Scientist: A lone tyrosine stands out in this site of strands, loops and a little helix, on a PPC domain-containing protein from Candidatus Methanomethylicaceae.

The target sequence is: MKSVRTENLIIIRLDEGEEVISSLKAVAKDERINSAVIVSFVGALKHSELIVRKGVEKEIAPHVEAVGNGNLTILNGEPFVHLHVALGNDGGTWVGHLLKGVVDIFCEVAMLPMPFEARRSYDSSLAEKGVTVPFRLELG

The starting antibody Fv is: VH: QITLKESGPTLVKPTQTLTLTCTFSGFSVFTEYVLYSWIRQPPGKALEWLALIDFADNKSNNPSLKSRLTVTKDTSKNQVVLTMTNMDPVDTATYYCARSNYWIPFAYWGQGTLVTVSS VL: DIQMTQSPSSLSTSVGDRVTITCRASQGISDQLAWYQQKPGKAPKLLIYEASTLASGVASRFSGSGSGTDFTFTISSLQPEDVATYFCQQHFGMRFTFGQGTKLEIK

The predicted pose of the binder on its target:
């Protein structure tokens, strides 16, 4: 993994075999980022796990092309990655909340840091509606 | 292979504090979305959920017992710890630790440990 | 607190028979209902969650249905190894409750 910080962006190359979620958290810690927009995620994955609808995980073992966006926030003082992806190959297309993505070849990410800390907290009203990941973004 | 194992005393005197430890193996210490629960079963009776702690240190306790229960996580040892104060003979039960996540309930259980509370 | 009431408390039937156990929640829990099997001296085993989703590795003779407050667990053709206590559990939110259990025996 290699990252470069410009004036407004962090550009990240993820290499073969690296895991997307843990790598983005690591960059956030190293760059001391408490919140960011994930503007661009592009590349390929060779193993993917995602939530495709309420309570349904999908594991995709073969190579997929991947695009996505989302945000990075703070949940109980730790980086939390909320990244939705569209994954595809000749077997299908899957869209959802990325739980785990093992890089095939490479992935490239652009993050835009925000000048404030965006936090998440557990929200029982979301859980009551059956939201699989019931962590509400708090905006001050 | 994901495994959970309870450890701690099997005999406790009334009024003493019980401390039980659940040790996990076969997965990353901070797997996201995971919840760790303690559940007990008195001999021949129903299961009773006691408390949980999740991957992000959110906690929940059974309201009928909440003042007696503390759950903590020891990440360096891959353990979750239950502390239950003021033990009474009615608390005699098999105590289980169990793992769930936010959408799949208790798919992984320890083998359980019988805790007897008597003089 | 969400109370879970199971019926019947015990059941005795023959190999090959259809078994039906019911569970009622004291308030609406959407589809957030699980079923467990527990054999003597063993930890519970998850069979079904989200009312009707089979857990990994669970035999297809087990099924579940329902939503809201009323839920049903079915064994389509009882096998000798299915002798156990079965119980429901709501997994709505972060405070869980179990039914009192149904002891299943073979005649």
């Amino acid at each position: 993994m290699k990252s470069v910080r410009t004036e407004n962006l962090i550009i990240i190359r993820l290499d073969e075999g690296e895991e997307v979620i843990s790598s983005l958290k690591a960059v956030a810690k190293d760059e001391r980022i408490n919140s960011a927009v994930i503007v661009s995620f592009v590349g390929a994955l060779k193993h993917s796990e995602l939530i495709v609808r309420k309570g349904v995980e999908k594991e995709i073992a073969p190579h997929v092309e991947a695009v996505g966006n989302g945000n990075l926030t703070i949940l109980n003082g730790e980086p939390f990655v909320h990244l939705h992806v569209a994954l595809g190959n000749d077997g299908g297309t899957w869209v959802g909340h990325l739980l785990k993505g093992v890089v095939d070849i490479f992935c490239e990410v652009a993050m835009l840091p925000m000048p404030f800390e965006a936090r998440r907290s557990y929200d029982s009203s979301l859980a009551e509606k059956g939201v699989t990941v019931p962590f509400r973004l708090e905006l001050g | 292979q994901i495994t959970l194992k309870e450890s701690g005393p099997t005999l406790v005197k009334p009024t003493q504090t019980l401390t039980l430890t659940c040790t996990f193996s076969g997965f990353s210490v901070f797997t996201e979305y995971v919840l760790y629960s303690w559940i007990r079963q008195p001999p021949g009776k129903a299961l009773e959920w006691l408390a949980l702690i999740d991957f992000a240190d959110n906690k929940s306790n059974n309201p009928s017992l909440k003042s007696r229960l503390t759950v903590t996580k020891d990440t360096s040892k891959n353990q979750v710890v239950l502390t239950m104060t003021n033990m009474d003979p009615v608390d005699t039960a098999t105590y289980y630790c169990a793992r769930s996540n936010y959408w799949i309930p208790f798919a992984y259980w320890g083998q359980g440990t019988l805790v007897t509370v008597s003089s | 607190d969400i109370q879970m009431t199971q019926s019947p408390s015990s059941l005795s039937t023959s190999v090959g028979d259809r078994v039906t156990i019911t569970c009622r929640a004291s308030q609406g829990i959407s589809d957030q209902l699980a079923w467990y099997q527990q054999k003597p001296g063993k930890a519970p085993k998850l069979l079904i969650y989200e009312a009707s989703t089979l857990a990994s590795g669970v035999a297809s003779r087990f099924s579940g249905s329902g939503s809201g407050t009323d839920f049903t667990f079915t064994i389509s053709s009882l096998q000798p190894e299915d002798v156990a206590t079965y119980f429901c559990q709501q997994h709505f939110g972060m405070r869980f409750t179990f039914g009192q259990g149904t002891k299943l025996e073979i005649k």

Colleague: Every complex here is a model, and every binding outcome a prediction drawn from it. H: and L: mark the binder's heavy and light chains, and target residues have no prefix. Numbering is sequential along each chain. Each step is compared with the reference, the best design so far.

Scientist: What does H:V34S do in CDR-H1?

Colleague: The starting design has no reliable pose, so the valine's contacts are unknown. The substitution is predicted to be strongly beneficial and enters the reference. The serine makes no lasting target contact, so any help is probably indirect, perhaps through loop shape.

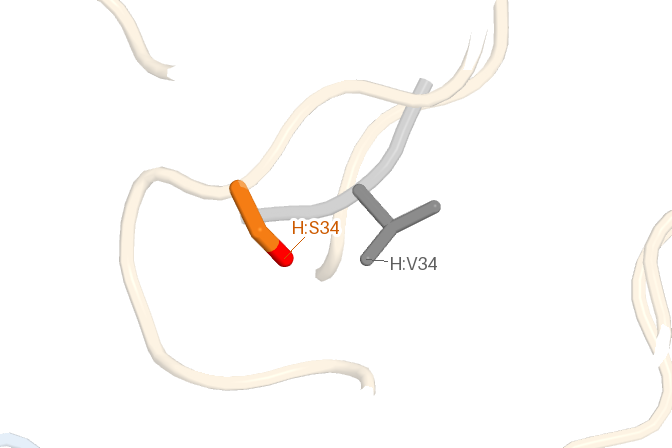
H:V34S, with the old side chain gray and the new orange; target residues, blue in close-ups, are too distant to appear here. Here and below, any dashes link polar atoms that lie close in one sampled model; the description keeps to bonds found in a majority of the models.

Scientist: And H:E32D, in the same loop?

Colleague: The glutamate forms a salt bridge with K25, rests against F80, and hydrogen-bonds to H97 and the V81 backbone. Shortening it is computed to be highly unfavorable. Aspartate keeps only the salt bridge, suggesting that in this version of the loop it cannot reach the other partners.

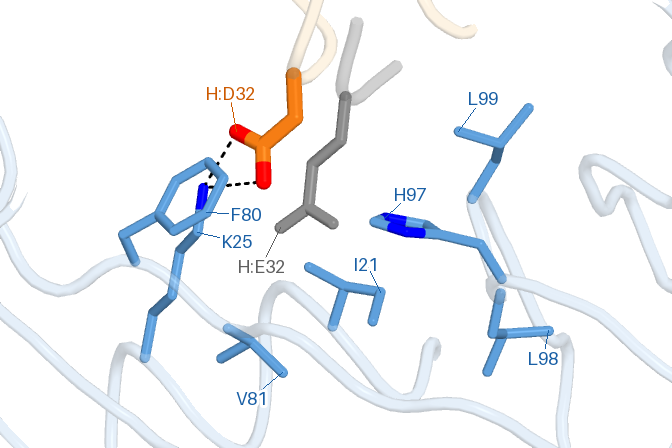
H:E32D beside target K25, F80, V81 and H97.

Scientist: How about H:S28Y/H:Y102L/L:F92D?

Colleague: H:S28 hydrogen-bonds to E49, H:Y102 in CDR-H3 lies against V133, P134 and F135, and L:F92 in CDR-L3 covers K129 and G130. The set is predicted to be severely damaging. No dependable pose remains. Losing two aromatic rings may matter, but no single substitution can be blamed.

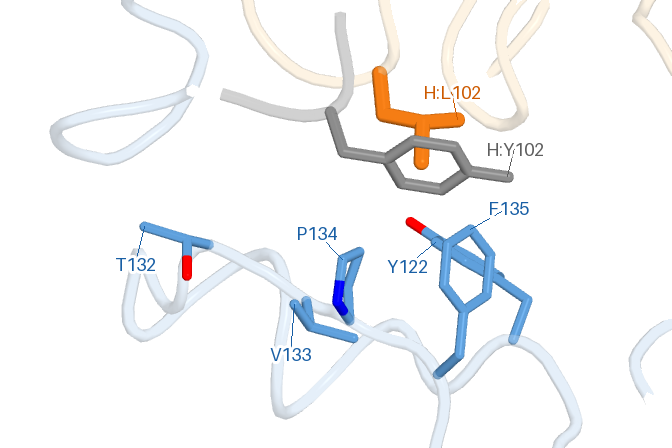
H:Y102L with target Y122, V133, P134 and F135.

Scientist: What happens with L:F92Y alone?

Colleague: The phenylalanine meets K129 and G130, where helix gives way to loop. Adding a hydroxyl is predicted to be strongly deleterious. The binder can no longer be placed with confidence, so contacts offer no explanation, though a polar tip may fit poorly here.

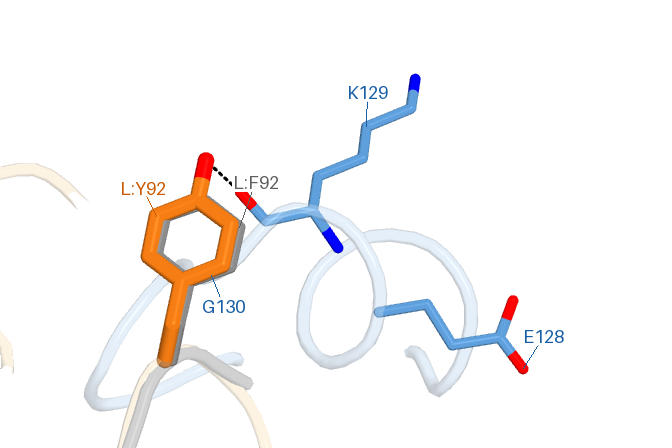
L:F92Y near target E128, K129 and G130.

Scientist: What about H:F27Q/L:M94I/L:R95K?

Colleague: H:F27 in CDR-H1 nestles among H47, S48, E49, E59, K100 and V102. In CDR-L3, L:M94 touches A127 and L:R95 grazes E128. This step is computed to be very unfavorable and yields no trustworthy pose. The lost ring is a plausible cause, although the light-chain changes may contribute.

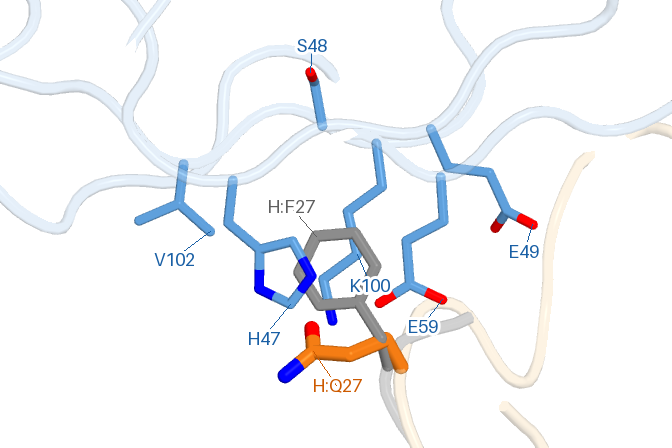
H:F27Q laid onto the earlier design's pose, near target H47, E49, E59 and K100.

Scientist: How does H:S60H fare in CDR-H2?

Colleague: The serine has no consistent target partner. Histidine is predicted to be advantageous and is carried forward. It hydrogen-bonds to Y122, that lone tyrosine, and lies against it, S124 and E128. The larger side chain apparently spans a gap that serine leaves open.

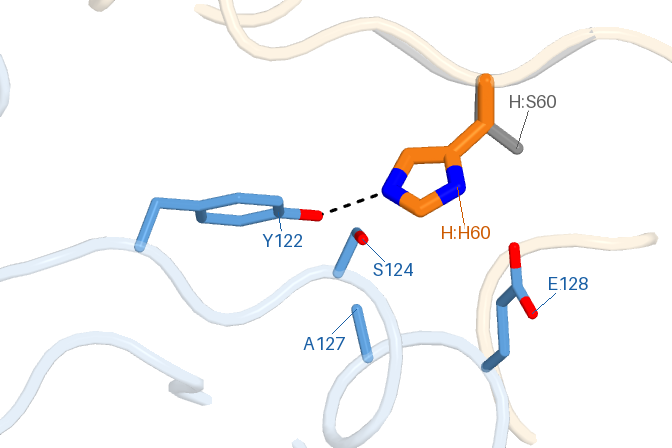
H:S60H with target Y122, S124 and E128.

Scientist: And H:S28G/H:E32D/H:S100G?

Colleague: H:S28 hydrogen-bonds to E49, H:E32 engages F80, V81 and H97, and H:S100 in CDR-H3 has no stable contact. The combination is computed to be favorable, and all three join the reference. H:G28 only brushes E49 and K100, while H:G100 stays unengaged. H:D32 hydrogen-bonds to H97 and meets F80 and L99. Elsewhere, H:N101 gains contact with G55, L:Q32 with G130, and L:Y49 with V56. Since aspartate alone fares badly in the earlier background, the glycines may let the loops settle differently around it.

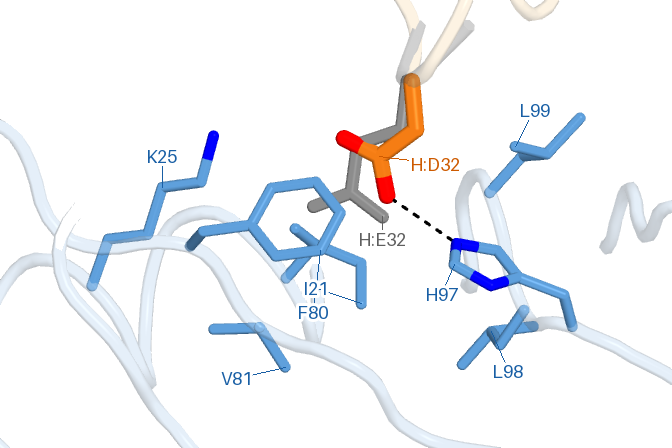
H:E32D among target F80, H97 and L99.

Scientist: What follows from H:D32V?

Colleague: The aspartate sits against F80, H97 and L99. Valine is predicted to be highly damaging. It touches only F80, and its side chain cannot hydrogen-bond to H97, which likely accounts for part of the cost.

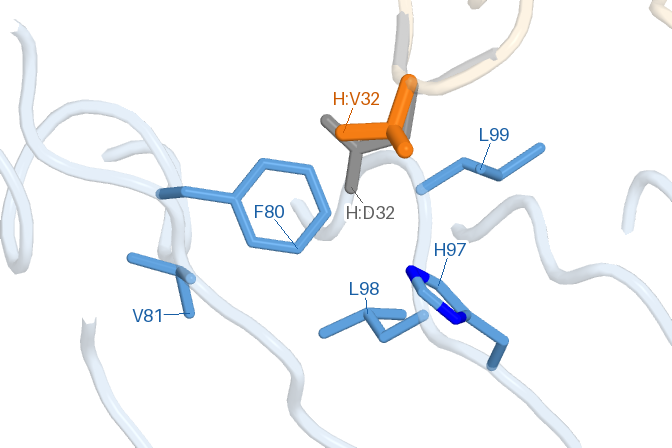
H:D32V beside target F80, H97 and L99.

Scientist: What does H:F55Y do in CDR-H2?

Colleague: The phenylalanine occupies a hydrophobic patch formed by L75, F80 and F135. Tyrosine there is predicted to be sharply deleterious. It keeps those partners, while light-chain contacts with V56 and Y122 disappear. The local contacts do not explain the drop, but burying a hydroxyl could be costly.

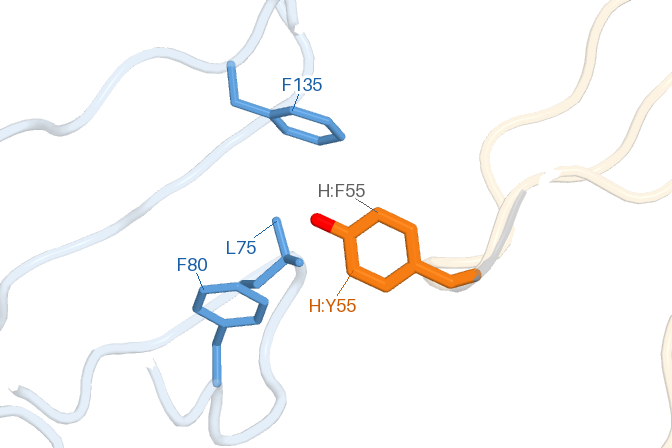
H:F55Y against target L75, F80 and F135.

Scientist: How about H:F27Y/H:D54T/H:N58Y?

Colleague: H:F27 occupies its niche between H47 and V102. In CDR-H2, H:D54 skims F135, and H:N58 hydrogen-bonds to N76 and touches Y122. Together the substitutions are computed to be strongly unfavorable. H:Y27 gains a hydrogen bond to H47 but leaves S48 and V102, H:T54 has no steady partner, and H:Y58 retains only Y122. H:D32 also trades its H97 bond for a K25 salt bridge. Any of these losses could contribute.

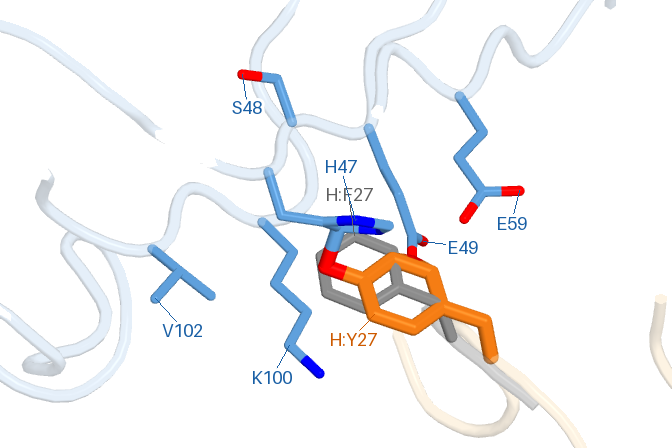
H:F27Y with target H47, S48, K100 and V102.

Scientist: And H:F27D?

Colleague: The ring's neighbors include the acidic E49 and E59. Aspartate is predicted to be severely deleterious. It holds no target contact, the pose shifts, and H:T31 and H:D32 both leave L99. Lost packing, perhaps with charge repulsion, is the likely reason.

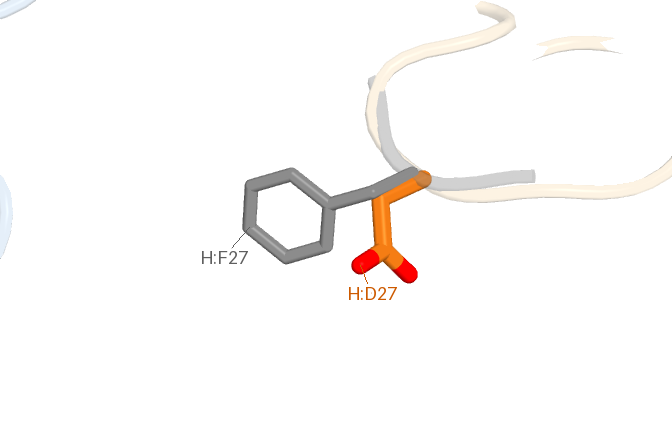
H:F27D, with the old binder laid onto the new pose and no target residue near enough to draw.

Scientist: What about H:F27Q by itself?

Colleague: This replaces the same ring, beside H47, K100 and V102, with an uncharged amide. It is computed to be very unfavorable. Glutamine finds no lasting partner, and the bond from H:N58 to N76 disappears. Charge alone therefore seems insufficient to explain this position; the niche appears to suit an unmodified phenyl ring.

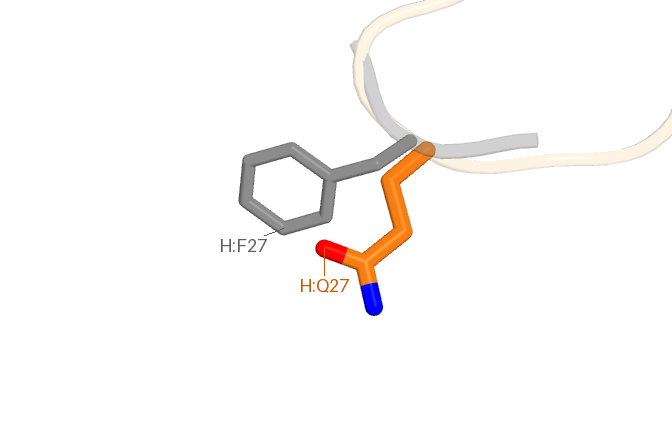
H:F27Q, with the old binder laid onto the new pose and no target residue within drawing range.

Scientist: How does H:Y33S fare?

Colleague: This CDR-H1 tyrosine leans on F80, H97 and V133. Serine is predicted to be damaging, though less drastically. It hydrogen-bonds to E57 and touches T132, which apparently does not make up for the ring's broad contact.

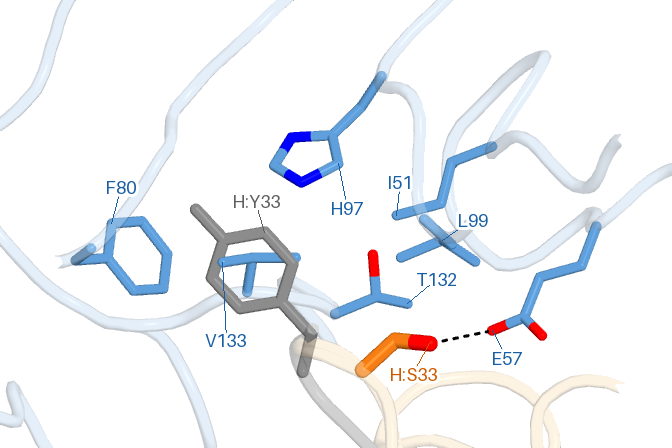
H:Y33S among target E57, F80, H97, T132 and V133.

Scientist: What happens with H:D54L/H:W103E/L:G93Y?

Colleague: H:W103 in CDR-H3 spreads across I51, K54, G55, T132 and V133. H:D54 lightly meets F135, and L:G93 grazes A127, E128 and G130. The trio is predicted to be strongly deleterious. H:L54 reaches Y122 and L:Y93 rests on E128 and K129, but H:E103 keeps only K54 and G55. Losing the tryptophan's hydrophobic cover may outweigh the gains, though its effect is not isolated.

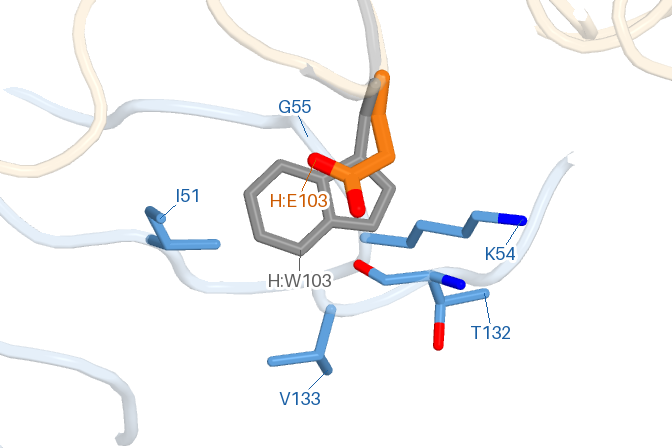
H:W103E with target I51, K54, G55, T132 and V133.

Scientist: And H:T31P/H:Y33I/H:S34R?

Colleague: H:T31 touches L99, H:Y33 meets F80, H97 and V133, and H:S34 just reaches E57. This step is computed to be highly unfavorable, leaving no reliable pose. Proline's rigidity, the missing ring or arginine's bulk could each disturb CDR-H1.

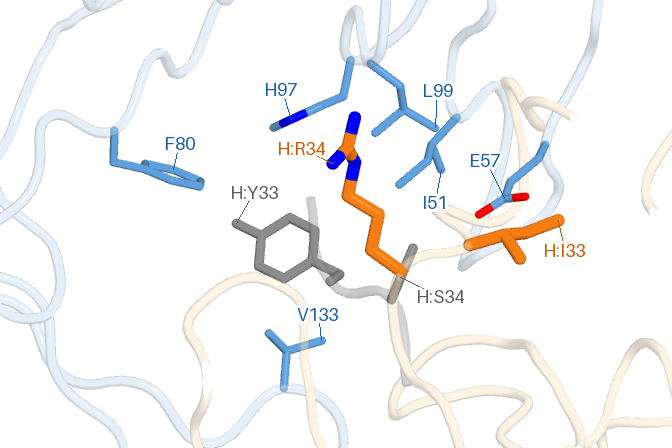
H:Y33I/H:S34R laid onto the earlier design's pose, near target E57, F80, H97 and V133.

Scientist: Which design comes out best overall?

Colleague: The one carrying H:S28G/H:E32D/H:V34S/H:S60H/H:S100G. That set is predicted to be strongly advantageous over the start, and its interface is modeled with confidence.

Its sequence is: VH: QITLKESGPTLVKPTQTLTLTCTFSGFGVFTDYSLYSWIRQPPGKALEWLALIDFADNKHNNPSLKSRLTVTKDTSKNQVVLTMTNMDPVDTATYYCARGNYWIPFAYWGQGTLVTVSS VL: DIQMTQSPSSLSTSVGDRVTITCRASQGISDQLAWYQQKPGKAPKLLIYEASTLASGVASRFSGSGSGTDFTFTISSLQPEDVATYFCQQHFGMRFTFGQGTKLEIK

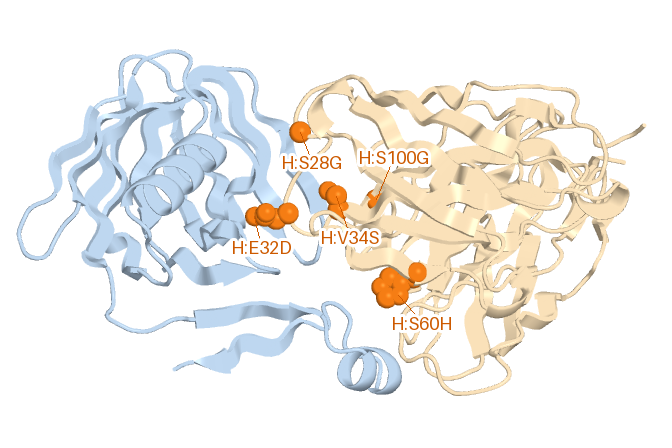
The whole final complex, with the target pale blue, the binder pale orange and side chains that differ from the start as orange spheres.

Scientist: So what does this target want from a binder?

Colleague: The predictions favor aromatic side chains spread across the site. Phenylalanine suits H:27 beside H47 and V102, H:55 on L75, F80 and F135, and L:92 against K129 and G130. H:Y33, H:Y102 and H:W103 gather around V133, although the latter two are varied only in combinations.

Polar contacts complete the modeled interface: H:D32 with H97, H:N58 with N76, and salt bridges from H:R99 to E57 and L:E50 to K54. The predictions also favor histidine at H:60 against Y122 and a small serine at H:34. Aspartate at H:32 is favored only in the design that also has glycines at H:28 and H:100.

They argue against adding hydroxyls to those phenylalanines, exchanging interface rings for smaller polar groups, or putting valine where H:32 meets H97.